# Side-chain swaps in a minibinder against RNA 2',3'-cyclic phosphodiesterase

The target was RNA 2',3'-cyclic phosphodiesterase from a Clostridiaceae bacterium.

Target sequence: MRSFIAIELDSDTKKFLSDIQHKLRLKGIKGNYSRPENFHITLKFLGDIDLSVFNKVCEIIKKVAISNKSFVLKLNRLGIFNRGKKMIIWSGLKKSNNLLKVYEDLQKELEHILPDIERRCFTPHITLLREANYTAETKDFISDLVLDYQFYAAGISLMESTRIDGKLTYIRRAYQSFEQN

Starting binder sequence: MSEFQKKLNALFAEGDRILRDAARKAPEPVIEDAAISFFAQSGELKKTVKEKATKEEQERFESLLRRINALFQ

The predicted pose of the binder on its target:
Amino acid sequence: MRSFIAIELDSDTKKFLSDIQHKLRLKGIKGNYSRPENFHITLKFLGDIDLSVFNKVCEIIKKVAISNKSFVLKLNRLGIFNRGKKMIIWSGLKKSNNLLKVYEDLQKELEHILPDIERRCFTPHITLLREANYTAETKDFISDLVLDYQFYAAGISLMESTRIDGKLTYIRRAYQSFEQN
Amino acid sequence: MSEFQKKLNALFAEGDRILRDAARKAPEPVIEDAAISFFAQSGELKKTVKEKATKEEQERFESLLRRINALFQ
């Protein structure tokens, strides 16, 4: 099962980001727009895991989530990854020590069961659009967008990445909420 | 080890990992997410690399930028 650990977004946050996608569409920016139900913040990519590892990861997610309180995340500006023909537009997040602690707690626990798991650079973001067409006018429009929005990080999900009818689909396989304040 | 050196070493390790993942044909979204992180952090370090990194580190930095960028051509 191809799996990753993520923070999922609530429906209001998905709606806000979907409205940002609509503004990009109205500006004429073409590409492969992420479906709003697929919006997430990736914490760890696990690759293909078997049932034994899946069960252990579920226990790790539960352990990490209950030892952290829910916290506020704030959207930052849109970022552009422009490398030739494959432009990606994403929403950044303002620095969060709470999010970093969740990431580090996951890394430490995962090292016990996946000794080859690599520590990766962590730049949390939400991908909005892939394979986008890019112009200089597009750059100015994106840099002028204000993302004054905040939301709660509610819990940690284990997601399966699959394709259903050729469409990239993320299925929640496990979830644990953070401790309430 | 200085904070700059720790960050540069972490960036090099991430760059090597991206290239390895691409060679193993990891899913395109996985490569793209890692590249976003890599180029964001490389941008933060670029000035300091020019000022403080050894010539060999500067060459490796530029080589990784080129090779990872080529994955998206």
């Amino acid at each position: 099962m191809r799996s990753f650990i993520a923070i999922e977004l609530d429906s209001d946050t998905k709606k806000f980001l979907s409205d940002i996608q609509h503004k990009l569409r109205l500006k004429g920016i073409k590409g492969n727009y992420s479906r709003p139900e697929n919006f997430h913040i990736t914490l760890k990519f696990l690759g293909d895991i078997d049932l034994s590892v899946f069960n252990k990861v579920c226990e790790i997610i539960k352990k990490v989530a209950i030892s952290n309180k829910s916290f506020v995340l704030k959207l930052n500006r849109l970022g552009i990854f422009n490398r030739g023909k494959k432009m990606i537009i994403w929403s950044g997040l303002k620095k969060s020590n709470n999010l970093l602690k969740v990431y580090e707690d996951l890394q430490k626990e995962l090292e016990h069961i996946l000794p080859d798991i690599e520590r990766r650079c962590f730049t949390p973001h939400i991908t909005l659009l892939r394979e986008a067409n890019y112009t200089a006018e597009t750059k100015d429009f994106i840099s002028d967008l204000v993302l004054d929005y905040q939301f709660y990080a509610a819990g940690i999900s284990l997601m399966e990445s699959t394709r259903i009818d050729g469409k990239l689909t993320y299925i929640r396989r496990a979830y644990q909420s953070f401790e309430q304040n | 080890m200085s904070e700059f050196q720790k960050k540069l070493n972490a960036l090099f390790a991430e760059g090597d990992r991206i290239l390895r993942d691409a060679a193993r044909k990891a899913p395109e979204p996985v490569i793209e997410d890692a590249a976003i992180s890599f180029f964001a952090q490389s941008g933060e370090l670029k000035k300091t690399v020019k000022e403080k990194a050894t010539k060999e580190e500067q060459e490796r930095f530029e080589s990784l930028l080129r090779r990872i960028n080529a994955l998206f051509q």

All structures and binding outcomes described here came from a prediction model, not from measurement.

## E14W

Glu14, in the binder's first helix, lay against the target's Arg120 and Cys121 and formed a salt bridge with the arginine. With tryptophan there, predicted binding was about level with the starting design, which remained the running best. The mutant could not be placed reliably, but the result suggested that this salt bridge was not essential.

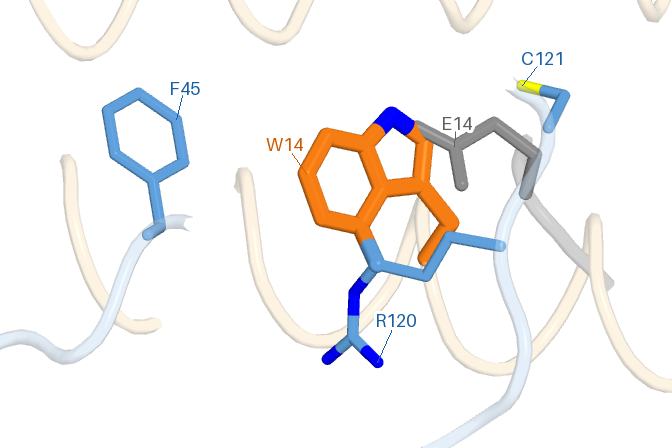
The E14W swap near target Phe45, Arg120 and Cys121, with the old side chain gray, the new one orange and target residues blue. Dashes in these pictures mark polar contacts in a single prediction; the text follows the consensus of the predictions, so the two can differ.

## L11M and E32I

Binder Leu11 only grazed target Cys121, while Glu32, in the second helix, rested on target Ile88 and paired with Arg130. The double swap left predicted binding essentially unchanged and was not kept. Met11 found no consistent partner, and Ile32 retained the Ile88 contact without the salt bridge. Elsewhere, binder Glu14, Ile36 and Gln41 lost contacts with target Cys121, Phe81 and Thr123, respectively.

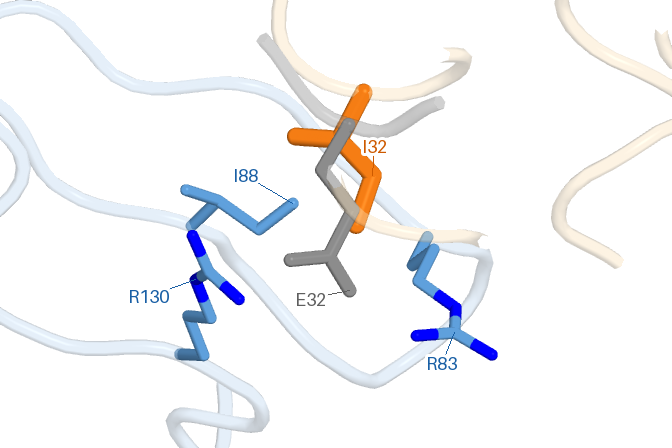
The E32I swap with target Arg83, Ile88 and Arg130.

## E32P

Proline next replaced Glu32, the partner of target Ile88 and Arg130. This mutant came out behind in the prediction, with no dependable pose. Since isoleucine had been tolerated, the lost charge seemed an insufficient explanation. Proline, which lacks a backbone amide hydrogen, may have disturbed the helix.

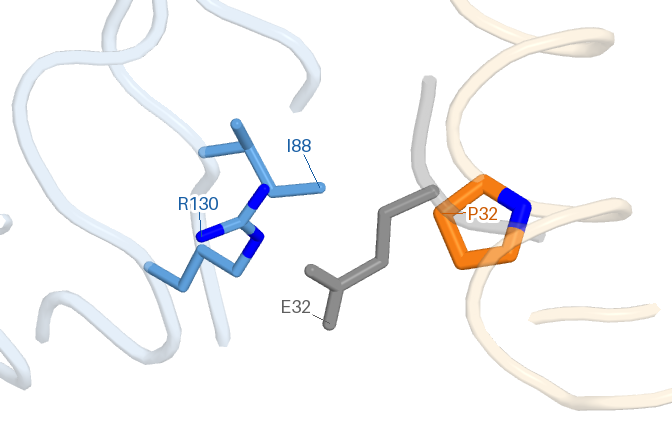
The E32P swap with target Ile88 and Arg130.

## E14V and E28F

These swaps removed two binder acids: Glu14, paired with target Arg120, and Glu28, paired with target Lys86 but also near the like-charged Glu131. Predicted binding was weaker, and the mutant's placement was uncertain. The earlier tolerance of tryptophan at position 14 cast suspicion on E28F, although neither swap was tested alone.

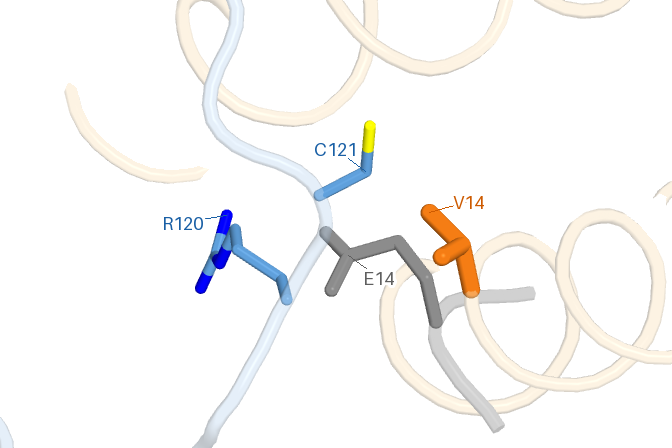
The E14V swap with target Arg120 and Cys121.

## I36F

Binder Ile36, in the second helix, nestled among the target's Phe81, Ile88, Trp90 and His125. Exchanging it for phenylalanine was computed to be unfavorable. No reliable pose emerged, but a rigid ring was plausibly too bulky for a site already lined with large side chains.

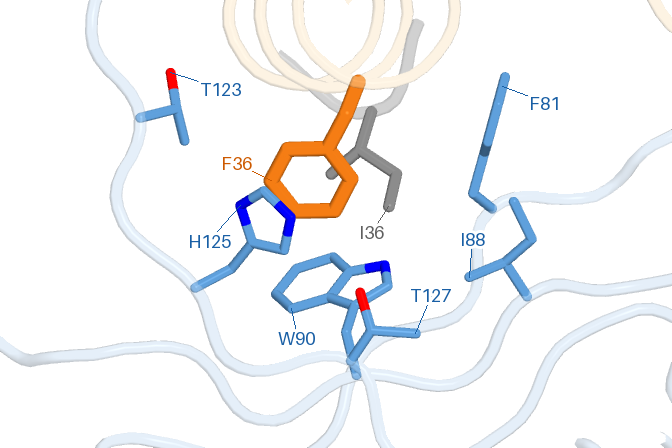
The I36F swap amid target Phe81, Ile88, Trp90 and His125.

## E14P and R17Q

Both swaps fell in the first helix. Glu14 touched target Arg120 and Cys121. Binder Arg17 formed a salt bridge with target Glu118 and a hydrogen bond to the Arg119 backbone, while lying against the like-charged Arg120. The prediction showed no real change, and the running best stood. The mutant's position was unresolved, leaving open whether relief of repulsion had offset the lost bonds.

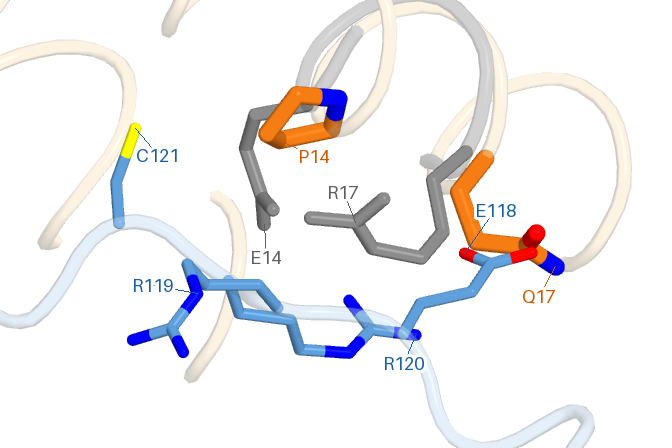
The E14P and R17Q mutant laid onto the earlier design's pose, beside target Glu118, Arg119, Arg120 and Cys121.

## Q41Y

Binder Gln41, in the second helix, touched target Cys121 and hydrogen-bonded to Thr123. The tyrosine mutant was expected to bind about as well as the running best and was set aside. Without a trustworthy pose, it was unclear whether tyrosine had replaced those contacts.

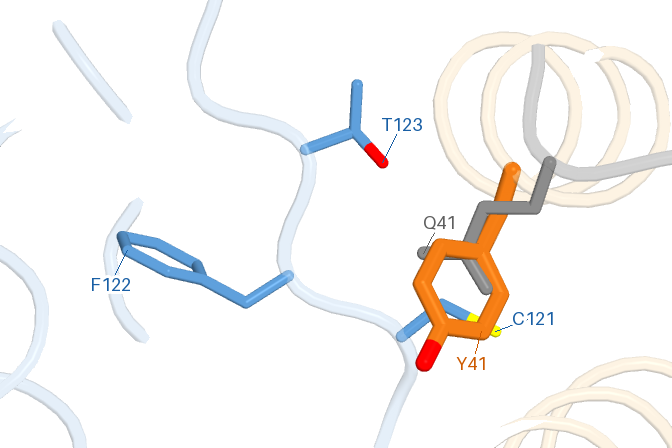
The Q41Y swap with target Cys121, Phe122 and Thr123.

## R20L and D33E

Binder Arg20 formed a salt bridge with target Glu118, and binder Asp33 lay against target His125 and hydrogen-bonded to it. Swapping both gave weaker predicted binding and no well-defined complex. Leucine could not preserve the salt bridge, and the longer glutamate may have overshot the histidine. Either could have been responsible.

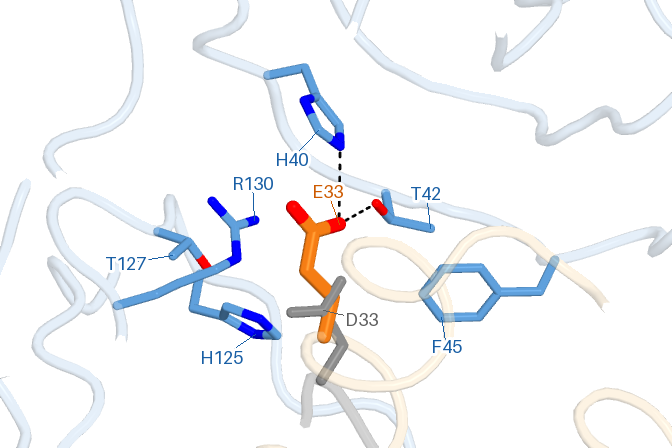
The D33E swap near target Thr42, Phe45, His125 and Arg130.

## E32D

This swap shortened binder Glu32, which met target Ile88 and Arg130, by one methylene group. Predicted binding was far stronger, and the mutant became the running best. Asp32 kept the same packing and salt bridge, so the contacts alone did not explain the gain. A shorter, less flexible acid may have paired with Arg130 at a lower entropic cost, an advantage unavailable to isoleucine or proline.

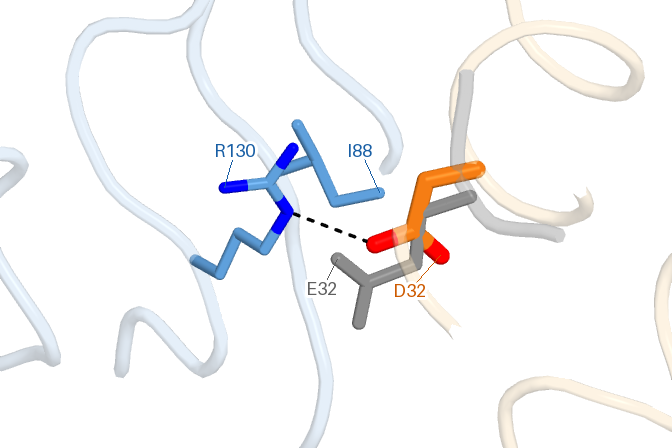
The E32D swap with target Ile88 and Arg130.

## S37P

In the new running best, binder Ser37 touched target Cys121 and hydrogen-bonded to its backbone and to Thr123. With proline in its place, the design fell far behind in the prediction and lacked a convincing pose. The swap removed the hydroxyl and probably also distorted the helix that carried most of the interface.

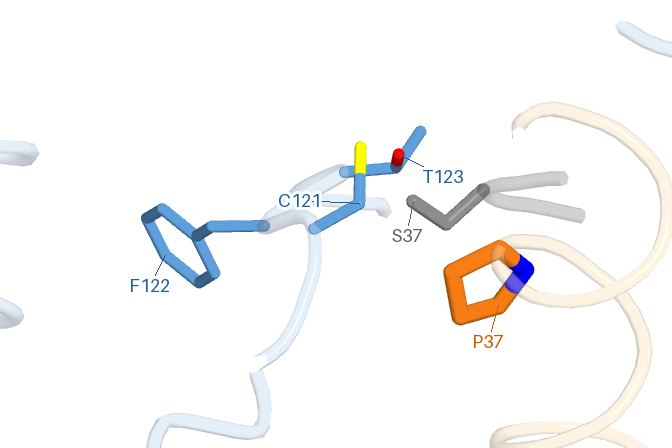
The S37P swap with target Cys121, Phe122 and Thr123.

## D21N

Binder Asp21, which had formed a salt bridge with target Arg120 in the starting design, now only brushed it. The asparagine mutant was expected to be a much weaker binder, and its placement was doubtful. So faint a contact did not account for the loss, though attraction between the acid and this arginine-rich loop could have acted over a longer distance.

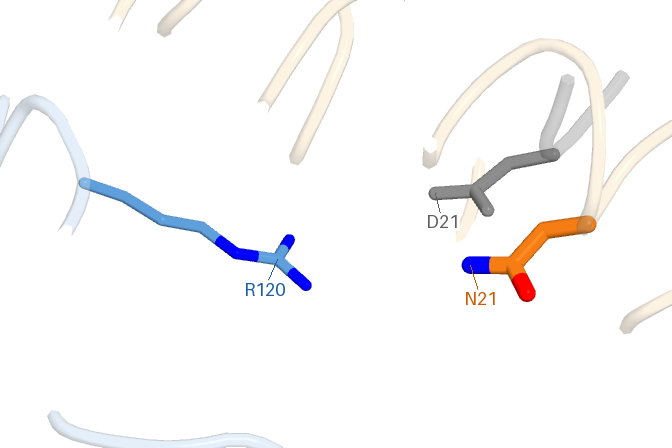
The D21N swap with target Arg120.

## F72N

Phe72, in the binder's third helix, leaned on target Arg83 and Lys86. Changing it to asparagine made little difference to predicted binding, and the swap was not retained. Asn72 still reached Arg83 but no longer Lys86, suggesting that the aromatic ring contributed little here.

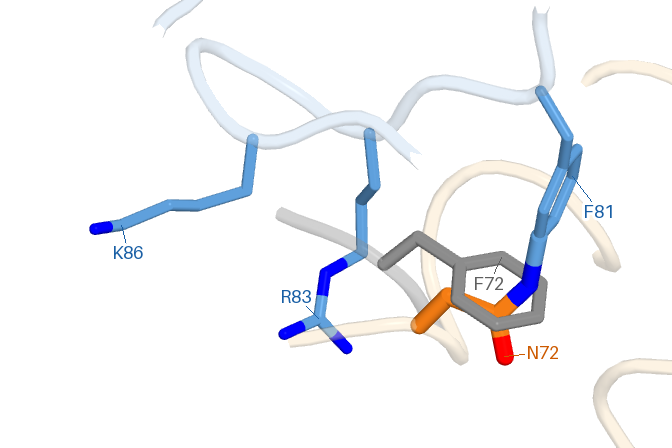
The F72N swap with target Phe81, Arg83 and Lys86.

## A34Y

Binder Ala34, in the second helix, made only glancing contact with target Arg120. Tyrosine there was computed to be favorable, and the mutant took over as the running best. Tyr34 packed against both target Phe45 and Arg120, probably filling space that alanine had left empty with a ring suited to aromatic and cationic neighbors.

The surroundings adjusted too. Binder Ser37 and Ala40 settled against target Thr123, with Ser37 shifting its hydrogen bond to that residue's backbone, while binder Pro29 lost touch with Phe45.

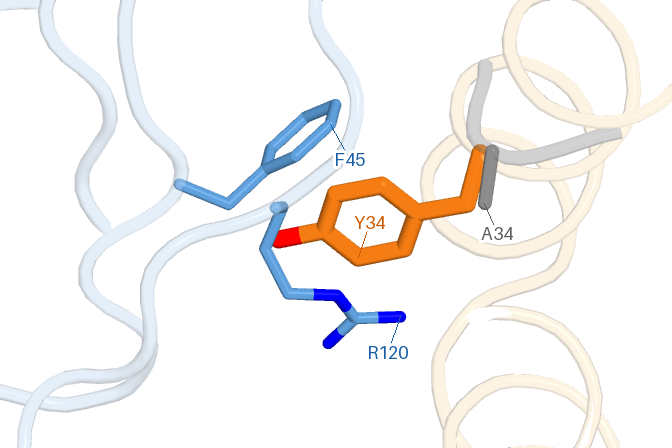
The A34Y swap with target Phe45 and Arg120.

## R17L and A40V

Binder Arg17 lay along target Glu118 and Arg120 and hydrogen-bonded to the Arg119 backbone, while binder Ala40 touched target Thr123. The double mutant came out ahead in the prediction and became the running best.

Leu17 gave up the hydrogen bond but kept the packing, without placing a positive charge beside Arg120. Val40 reached target Trp90 as well as Thr123, although binder Ile36 and Ser37 lost their packing against Phe81 and Thr123, respectively. Reduced repulsion, added nonpolar contact or both could have produced the gain.

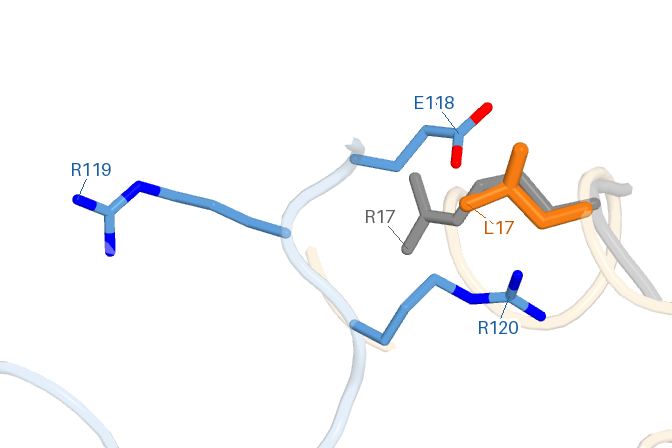
The R17L swap with target Glu118, Arg119 and Arg120.

## I36W and F72E

Binder Ile36 now contacted target Trp90 and His125, and binder Phe72 rested on target Phe81. Predicted binding was much weaker after the two swaps, which were discarded. No credible pose was obtained. Crowding by tryptophan would have been consistent with the I36F result, but an acid beside Phe81 may also have been costly.

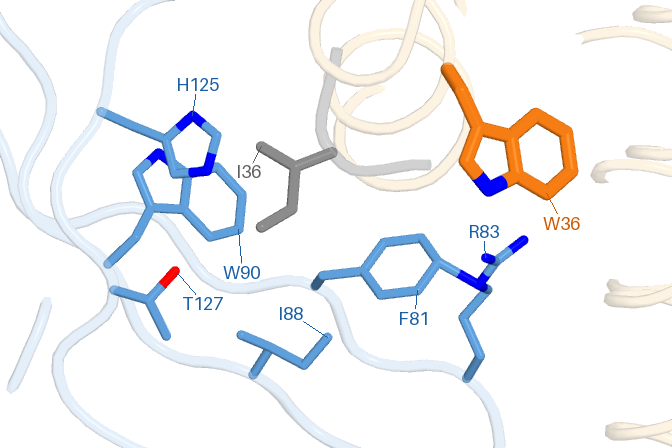
The I36W mutant laid onto the earlier design's pose, near target Phe81, Ile88, Trp90 and His125.

## The resulting design

The best design overall carried R17L, E32D, A34Y and A40V. It was expected to be a far stronger binder than the starting design, and its interface was modelled with confidence.

Final binder sequence: MSEFQKKLNALFAEGDLILRDAARKAPEPVIDDYAISFFVQSGELKKTVKEKATKEEQERFESLLRRINALFQ

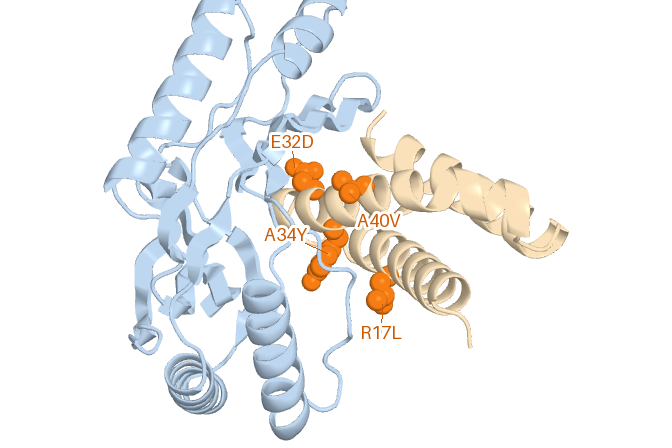
The whole final complex, with the target pale blue, the binder pale orange and the side chains that differ from the start shown as orange spheres.

## What the predictions favored

The binder's second helix carried most of the interface. The predictions favored a short acid at position 32 for target Arg130, an aromatic ring at 34 between target Phe45 and Arg120, and isoleucine at 36 against target Trp90 and His125. Binder Asp33 bonded to target Thr42, His125 and Arg130, and Ser37 supplied a small polar contact with the Thr123 backbone. Valine at 40 and leucine at 17 were favored as a pair.

Around this core, the predictions supported keeping binder Asp21 facing target Arg120 and, less certainly, the salt bridges from binder Arg20 and Glu28 to target Glu118 and Lys86. Binder positions 14, 41 and 72 each tolerated some change. The swaps to avoid, by these predictions, were proline at 32 or 37, bulky aromatics at 36 and removal of the charge at 21.